This site on the dinitrogenase iron-molybdenum cofactor protein from Fusobacterium posed a mixed chemical problem. A strand offered backbone hydrogen-bonding groups among aliphatic side chains, while a neighbouring helix set nonpolar residues beside charged ones. A binder had to cover the greasy surface without leaving buried polar groups unpaired.

Target sequence: MNNEILRVGFPTNDEVTVEEHFGHCEKFAVFSIKDGEIVNKEILVAPEHAPGVFPRFIADNNINVVITGGMGQRAIDLIKGNGGEVILGAQGNIEDILKIYLEGELYSKGSACAHHHHDHE

Starting nanobody sequence: EVQLVESGGGLVQPGRSLTLSCAASGFNFSDAIMTWYRQAPGKQRELVAFINQERTFYADSVKGRFTISRDNAKNSIYLQMNSLRPEDTALYYCAALALVDKGALILQIYWGQGTQVTVSS

Predicted starting complex, target first:
Amino acid sequence: MNNEILRVGFPTNDEVTVEEHFGHCEKFAVFSIKDGEIVNKEILVAPEHAPGVFPRFIADNNINVVITGGMGQRAIDLIKGNGGEVILGAQGNIEDILKIYLEGELYSKGSACAHHHHDHE
Amino acid sequence: EVQLVESGGGLVQPGRSLTLSCAASGFNFSDAIMTWYRQAPGKQRELVAFINQERTFYADSVKGRFTISRDNAKNSIYLQMNSLRPEDTALYYCAALALVDKGALILQIYWGQGTQVTVSS
């Protein structure tokens, strides 16, 4: 069993709702998860919008999973290329989305269906 | 067009039972995680229960009293609420999340308008 911390990040302007556009946010809400439990929440100031800056910010802050409404394909490729995971189509309350995401992770692991497809790359 | 229509709310006495229904259309119902949330006045919205194809989850506050169920033929979920208490008073929301099982994970949450449940003498 890994003791790793999973860090899940949400672009946000108001710290409560997820932003539709990954590269047009003022902040990131980042949740640290250990053994399926939230052990930390922090609000990071988003960097200046420039080519490659947002994916680099994700990597530099050890954000393993980005959950957003939308993201351009180039940014998706850069984040996935650095081992990050991207989840699209999110709208609404960040904590509601996080709760369902964590339950989806538990469901996949509980089924033992080798859900490692979703993988850590 | 996605639609989620809740029904079955009302005024009931403590200790009684009530069944909520949510009829869904406009998305692939059988692949969705279907969820009940509730929000009491002045409180944060909280997860009550969810159901996917194989598994249910219940918040501790309702475990043993509430039962979620799913009818894929009618594109509907239900919440059977037994042994109701005044603290169960809330606006109850149906929500739907689409789960994608390949490398392009897409999470989309849709909300109904809610149905009011009031438990009082």

All structures and binding outcomes here were computed, not measured. Numbering runs sequentially along each chain and follows no antibody scheme.

In the starting model, the binder's framework Y37 and CDR3 L97 rested on target I100. In CDR2, F50 lay against target E103, R55 formed a salt bridge with that glutamate, and N52 met target Y107. CDR3 L107 touched target I87 and paired its backbone with that of target L88. This design served as the first lead.

## Variant 1: Exchanging isomers in CDR3

Versus the starting design, L105→I + I109→L was predicted to bind about equally well. Binder position 105 went from grazing target E85 and V86 to resting on E85. Position 109, previously just brushing target G89, gained a backbone hydrogen bond with target L88. Those closer contacts brought no clear benefit, and neither mutation was kept.

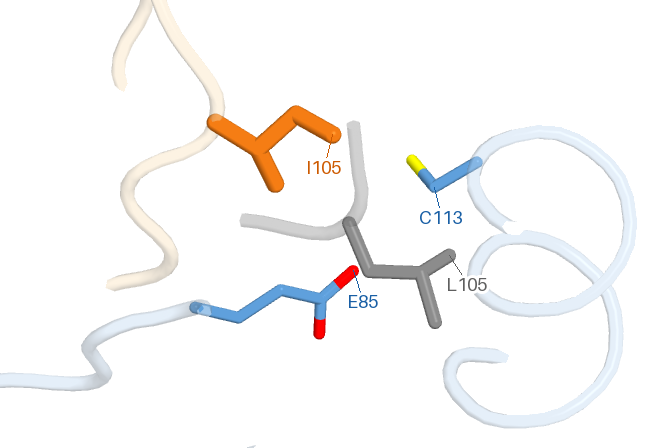
L105→I near target E85 and C113, with the old binder overlaid on the new pose, the old side chain gray, the new one orange and target residues blue. Only one of the repeated predictions is pictured each time, with dashes for its possible hydrogen bonds; the text goes by what most predictions agree on, which may be fewer bonds.

## Variant 2: Basic side chains

R55→K + I109→R in the binder weakened predicted binding. No reliable pose emerged, so the new contacts were unknown. Lysine may have replaced arginine poorly in the salt bridge to target E103, or a long cation may have been unwelcome where I109 had skimmed target G89. The starting design remained the lead.

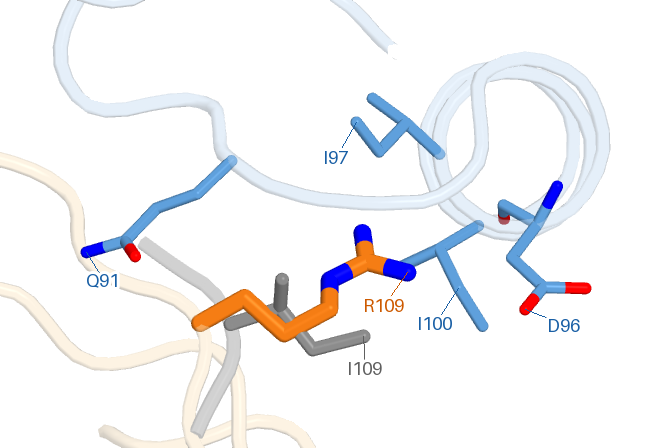
I109→R, with the variant overlaid on the earlier pose, beside target Q91, D96, I97 and I100.

## Variant 3: CDR2 rings and position 105

With N52→H + F57→Y + L105→I swapped in, the nanobody ended up a stronger predicted binder. Its H52 kept the contact with target Y107 and added packing and a hydrogen bond to target E103. Y57 reached target K99, whereas phenylalanine had lacked a consistent partner.

The pose shifted, with binder I105 lying against target E85 and I87 and pairing with the backbone of V86 and L88. Binder A104 also met target L88. Better engagement of both helix and strand probably helped, though no mutation was isolated. All three were carried forward.

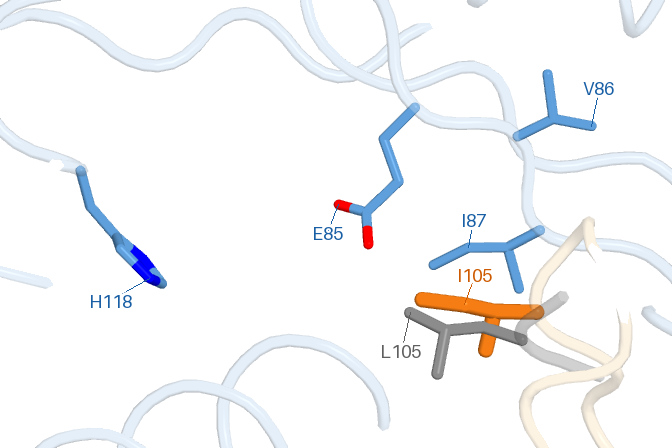
L105→I beside target E85, V86, I87 and H118.

## Variant 4: Moving glycines

Following Q53→G + G103→E + I109→G, predicted binding was reduced. Removing the binder's Q53 side chain cost its contact with target Y107, while position 109 stayed marginal. The new glutamate preserved glycine's backbone hydrogen bond to target K80. Although binder L107 gained target I87 in a shifted pose, lost packing and altered loop flexibility may have outweighed that. The current lead stood.

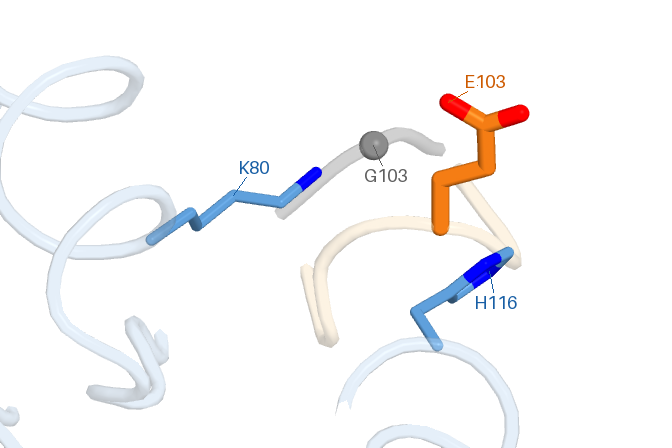
Binder G103→E near target K80 and H116.

## Variant 5: Larger aromatics

Within the binder, F50→W + A104→Y decreased predicted affinity. F50 had spanned target K99, I100 and E103, but tryptophan held only E103. Tyrosine at binder 104 retained target I76 and L88 while losing V86. Both larger side chains thus reached less of the site, suggesting a poorer shape match, and neither was kept.

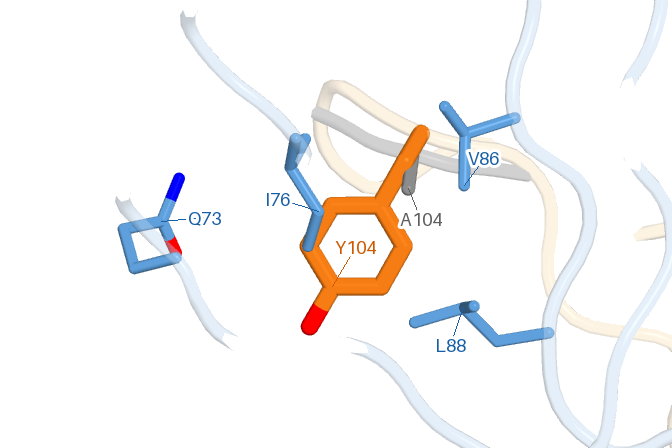
A104→Y among target Q73, I76, V86 and L88.

## Variant 6: Phenylalanine and proline in CDR3

Against the current lead, L97→F + G103→P was predicted to bind far better. Binder F97 stayed on target I100, and the pose shifted so that binder I33 and Y37 joined it there, while framework Q44 reached target T17.

Proline gave up the backbone hydrogen bond to target K80. Binder A104 also lost target L88, and I105 lost its packing on target I87 and its bond to L88. Fuller burial of I100 or a stiffer loop could have repaid those losses, but their shares were unresolved. Both mutations entered the lead.

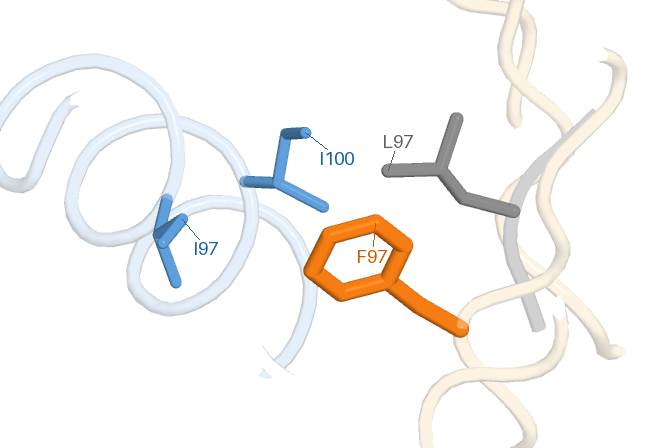
Binder L97→F beside target I97 and I100.

## Variant 7: Along the strand

L107→I + Q108→L in CDR3 weakened modelled binding. Binder I107 still touched target I87 but no longer paired with the backbone of target L88. Binder Q108 had both packed against L88 and hydrogen-bonded to its backbone, whereas leucine, with no polar side-chain group, hardly reached it. A looser hold on the strand was the likely cost, and the pair was dropped.

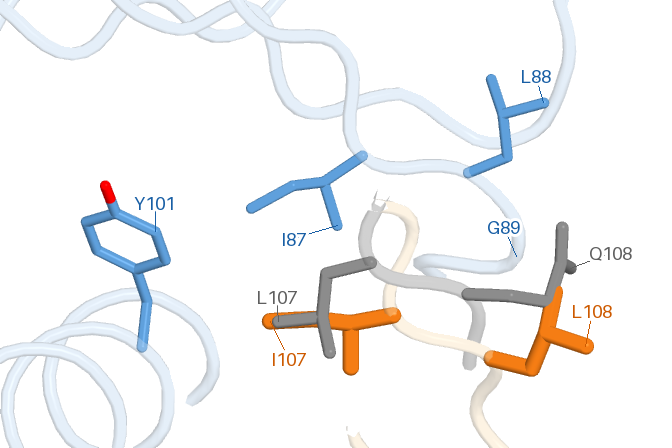
L107→I + Q108→L beside target I87, L88, G89 and Y101.

## Variant 8: Removing charges

With D31→W + R55→M, the nanobody became a far weaker binder in the prediction. Methionine could not reproduce arginine's salt bridge and only grazed target E103, and binder F50 lost target K99. Several nonpolar contacts appeared: binder W31 on target Y107, T35 on target I100 and F97 on target I97. They apparently could not make up for the missing charge pair, and the lead was unchanged.

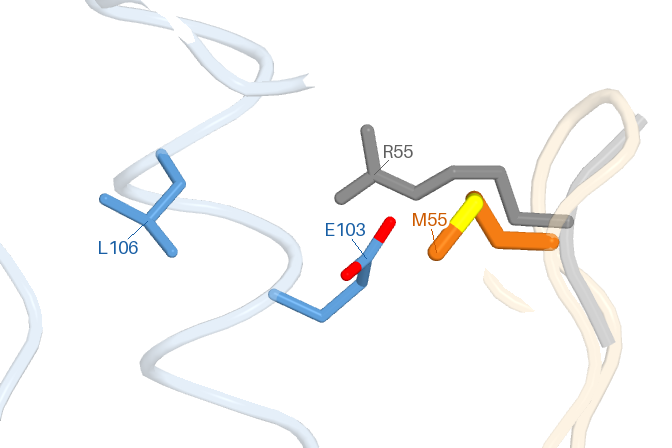
R55→M near target E103 and L106.

## Variant 9: Polar changes in CDR2

After Q53→D + Y57→Q, computed binding was sharply reduced. Binder position 53 still met target Y107, but glutamine at 57 scarcely touched target K99, where tyrosine had rested. That modest contact change did not explain so large a drop. Placing an acid in the loop facing target E103 may have contributed. Neither mutation was retained.

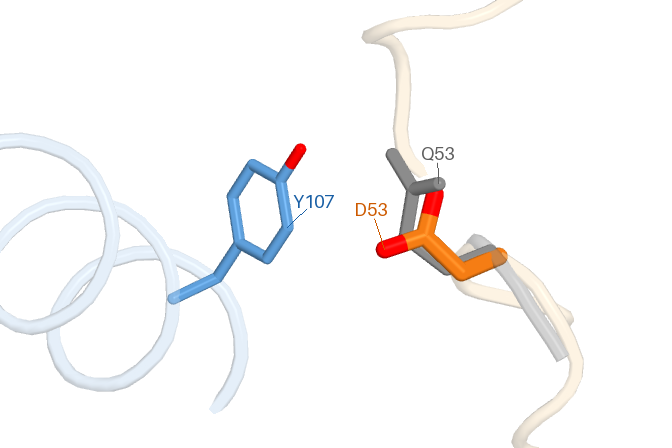
Q53→D beside target Y107.

## Variant 10: Positions 107 to 109

The L107→I + Q108→L + I109→E change decreased the binder's expected affinity. In the current lead, I109 lay across target I87, G89 and A90 and bonded to the backbone of L88. Glutamate traded all of this for a hydrogen bond to target Q91, and binder L108 had no lasting contact.

As the pose moved, binder Y37 and L47 left target I100, and Q44 left target T17. Binder I107 kept its backbone bond this time, so isoleucine there did not necessarily break the pairing. The variant was set aside.

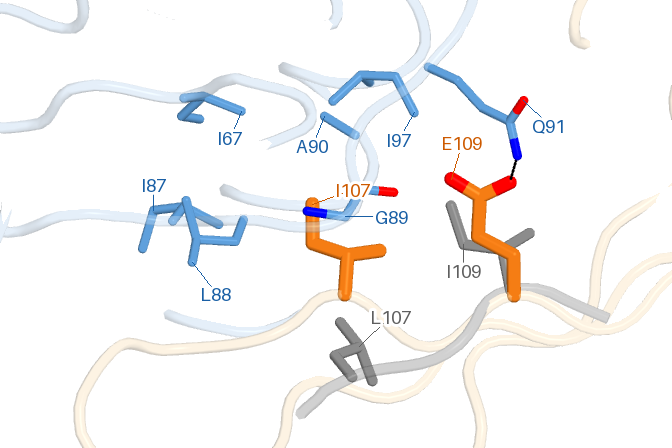
L107→I and I109→E near target I87, L88, G89, A90 and Q91, with the old binder overlaid on the new pose.

## Variant 11: CDR1 and position 107

Compared with the current lead, I33→Y + L107→I was predicted to bind far worse. Binder I33 had touched target I100 and E103, but tyrosine instead reached target G104 and L106, hydrogen-bonding to the G104 backbone. In the shifted pose, binder H52 lost its bond to target E103, and F50 lost target K99. Since I107 kept its strand contacts, disruption at the helix seemed the likelier cause. Both mutations were discarded.

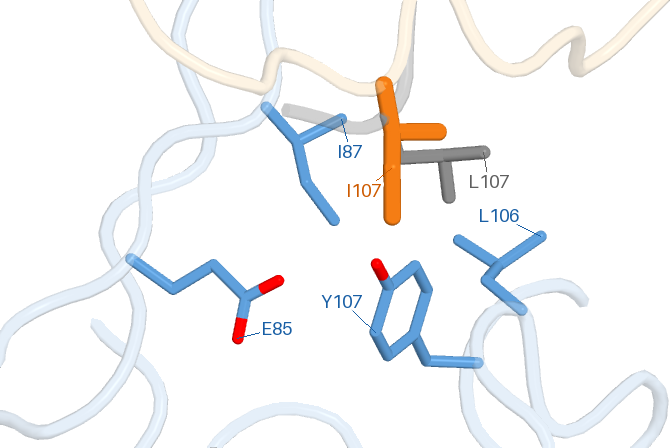
Binder L107→I among target E85, I87, L106 and Y107.

## Variant 12: Redistributing bulk in CDR3

L107→W + I109→T greatly weakened predicted binding. Tryptophan kept target I87 and reached I100 and Y101, while threonine merely brushed target G89. Both positions lost their backbone hydrogen bonds to target L88. Binder Q108 also came off L88, and W111 off target Q91. Extra side-chain contact appeared a poor exchange for strand pairing, and the lead stayed as it was.

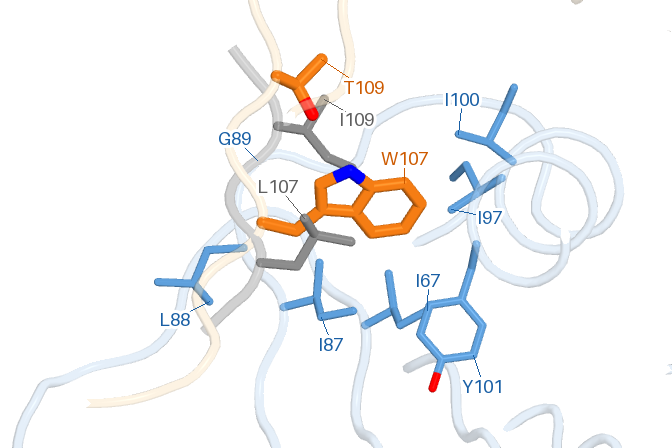
L107→W + I109→T near target I87, L88, G89, I100 and Y101.

## Variant 13: Adding opposite charges

Swapping in Y57→K + L99→D gave a stronger predicted binder. Neither new residue held a stable target contact, although Y57 had rested on target K99 and binder L99 had grazed target Y107. The gains came elsewhere: binder P103 and A104 settled against target K80, and A104 paired with the backbone of target V86. The effect may have been indirect, as contacts at the mutated positions did not explain it. Both mutations were carried forward.

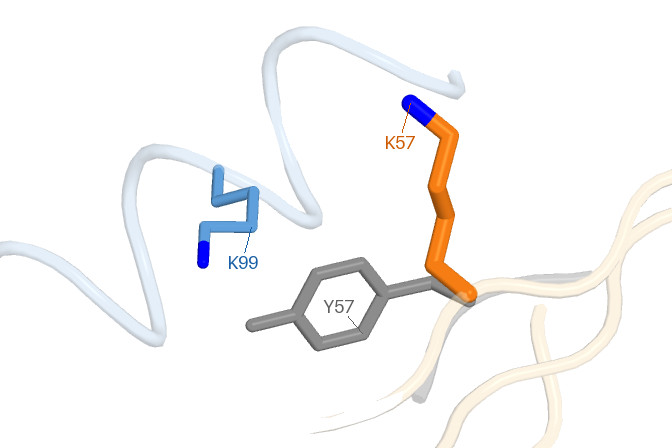
Y57→K near target K99.

## Variant 14: Positions 53, 97 and 105

Following Q53→G + F97→L + I105→R, modelled binding was greatly reduced. Binder position 53 had no regular partner before or after. Leucine at 97 lost target I100, as did binder L47 in the altered pose. Arginine at 105 exchanged packing on target V86 and L88 for a salt bridge with target E85 and a backbone hydrogen bond to K80. These polar gains seemingly failed to offset the lost nonpolar contacts, and the variant was dropped.

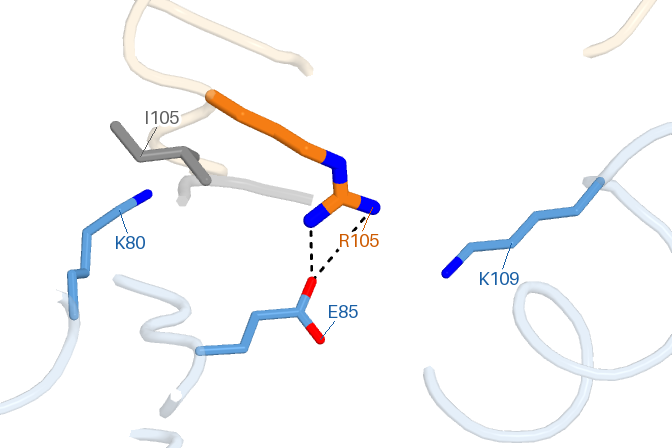
I105→R near target K80, E85 and K109, with the old binder overlaid on the new pose.

## Variant 15: A valine and two aspartates

Within the binder, Q53→V + P103→D + A104→D steeply decreased predicted affinity. V53 gained target Y107, and D103 replaced proline's packing on target K80 with a backbone hydrogen bond. D104 lost the pairing with target V86 and instead met target Q73 and I76, close to the negative charge of target D77. Repulsion and the broken pairing were plausible causes. The current lead held.

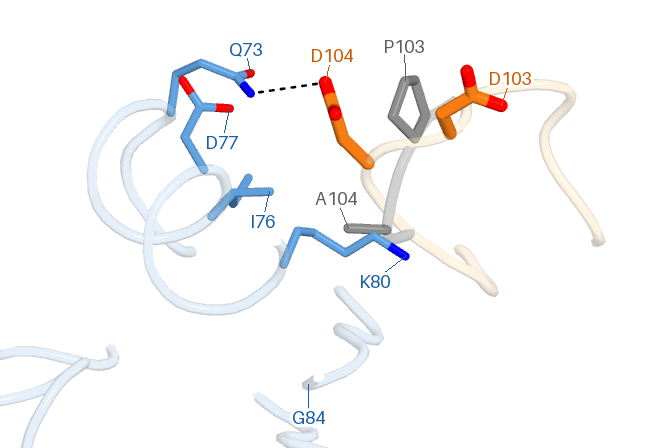
P103→D and A104→D among target Q73, I76, D77, K80 and G84.

## Variant 16: Aliphatic residues in CDR2

Versus the current lead, F50→I + H52→L was computed to bind far worse. Isoleucine kept target K99 and I100 but lost E103, and leucine moved from target E103 to Y107. Binder R55 also lost its packing on E103, though it bonded to that residue's backbone and binder K57 moved in. Farther away, binder P103 and A104 left target K80. The flat rings may have fitted around the glutamate better than branched chains, and both were retained.

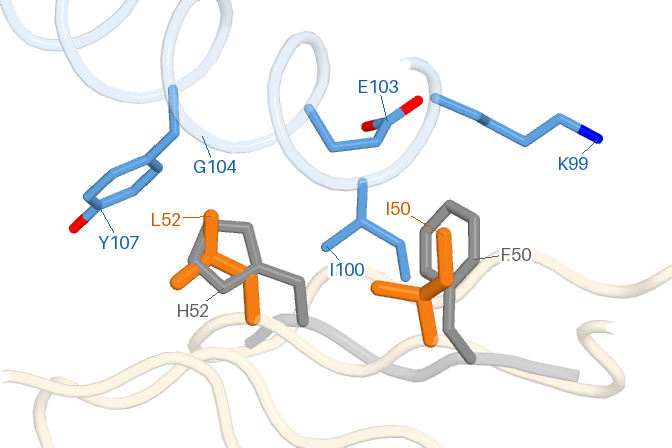
F50→I + H52→L beside target K99, I100, E103, G104 and Y107.

## Variant 17: One larger side chain, two smaller

H52→W + F97→L + I109→V severely weakened predicted binding. The replaced residues had touched target E103, I100 and the I87 to A90 stretch, respectively. Disturbing all these patches together may have been too much, but without a trustworthy pose no specific cause could be assigned. None of the mutations was kept.

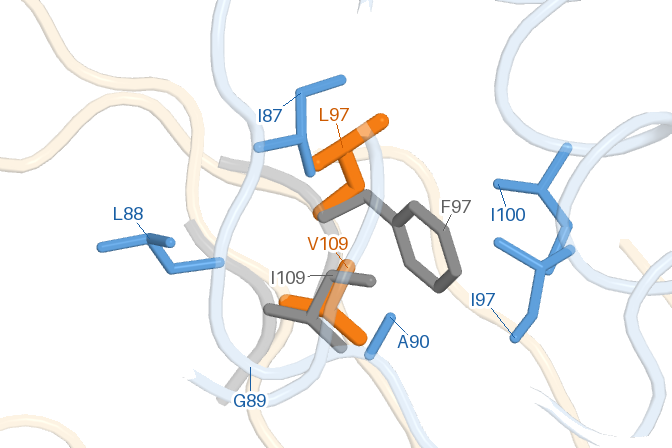
I109→V and F97→L near target I87, L88, G89, A90, I97 and I100.

## Variant 18: Methionines at the strand

With I106→M + L107→M, the nanobody was expected to bind much like the current lead. Binder M106 kept target V65, E85 and I87 and added Y101, while M107 stayed on I87. Their backbone bonds to target V86 and L88 survived, although binder F50 lost target K99. Flexible nonpolar chains appeared acceptable here but offered no clear gain, so the lead was unchanged.

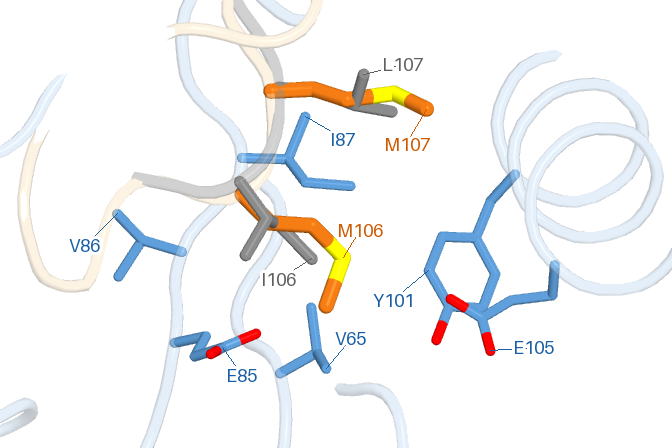
I106→M + L107→M beside target V65, E85, V86, I87 and Y101.

## The final design and the target's preferences

The best design was variant 13, carrying N52→H + F57→K + L97→F + L99→D + G103→P + L105→I relative to the start. It was predicted to bind far better than the starting nanobody, with a confidently modelled interface.

Final sequence: EVQLVESGGGLVQPGRSLTLSCAASGFNFSDAIMTWYRQAPGKQRELVAFIHQERTKYADSVKGRFTISRDNAKNSIYLQMNSLRPEDTALYYCAAFADVDKPAIILQIYWGQGTQVTVSS

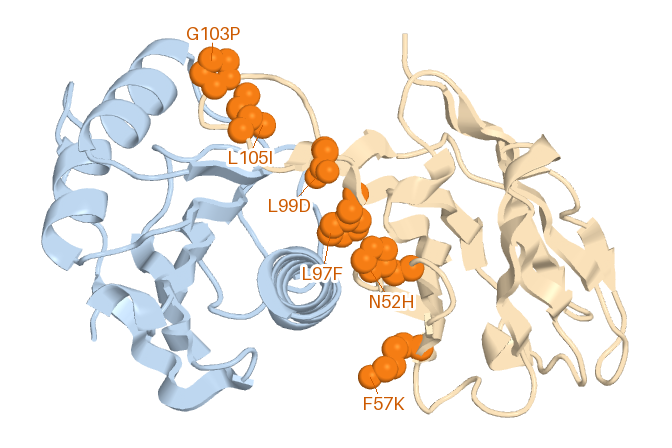
The whole final complex, with the target pale blue, the binder pale orange and side chains that differ from the start as orange spheres.

The predictions favored a nonpolar enclosure of target I100, built from binder I33, Y37, L47, F50 and F97. Beside it, they favored rings at binder 50 and 52 against target E103, with R55 supplying the countercharge. Along the strand, they favored backbone pairing from binder A104 and I106 to target V86, and from L107 and I109 to target L88. That stretch suited proline at 103, small alanine at 104, glutamine at 108 and medium-sized nonpolar side chains at 105, 106, 107 and 109, with methionine tolerated at 106 and 107.

The predictions disfavored variants with larger aromatics at binder 33, 50, 52, 104 or 107, charges at 105 or 109, acids at 53, 103 or 104, or the loss of R55 or F97. Because every variant combined mutations, these preferences remained inferences about individual positions. Overall, new contacts seldom improved predicted binding when they came at the expense of the strand pairing, the cover over target I100 or the hold on target E103.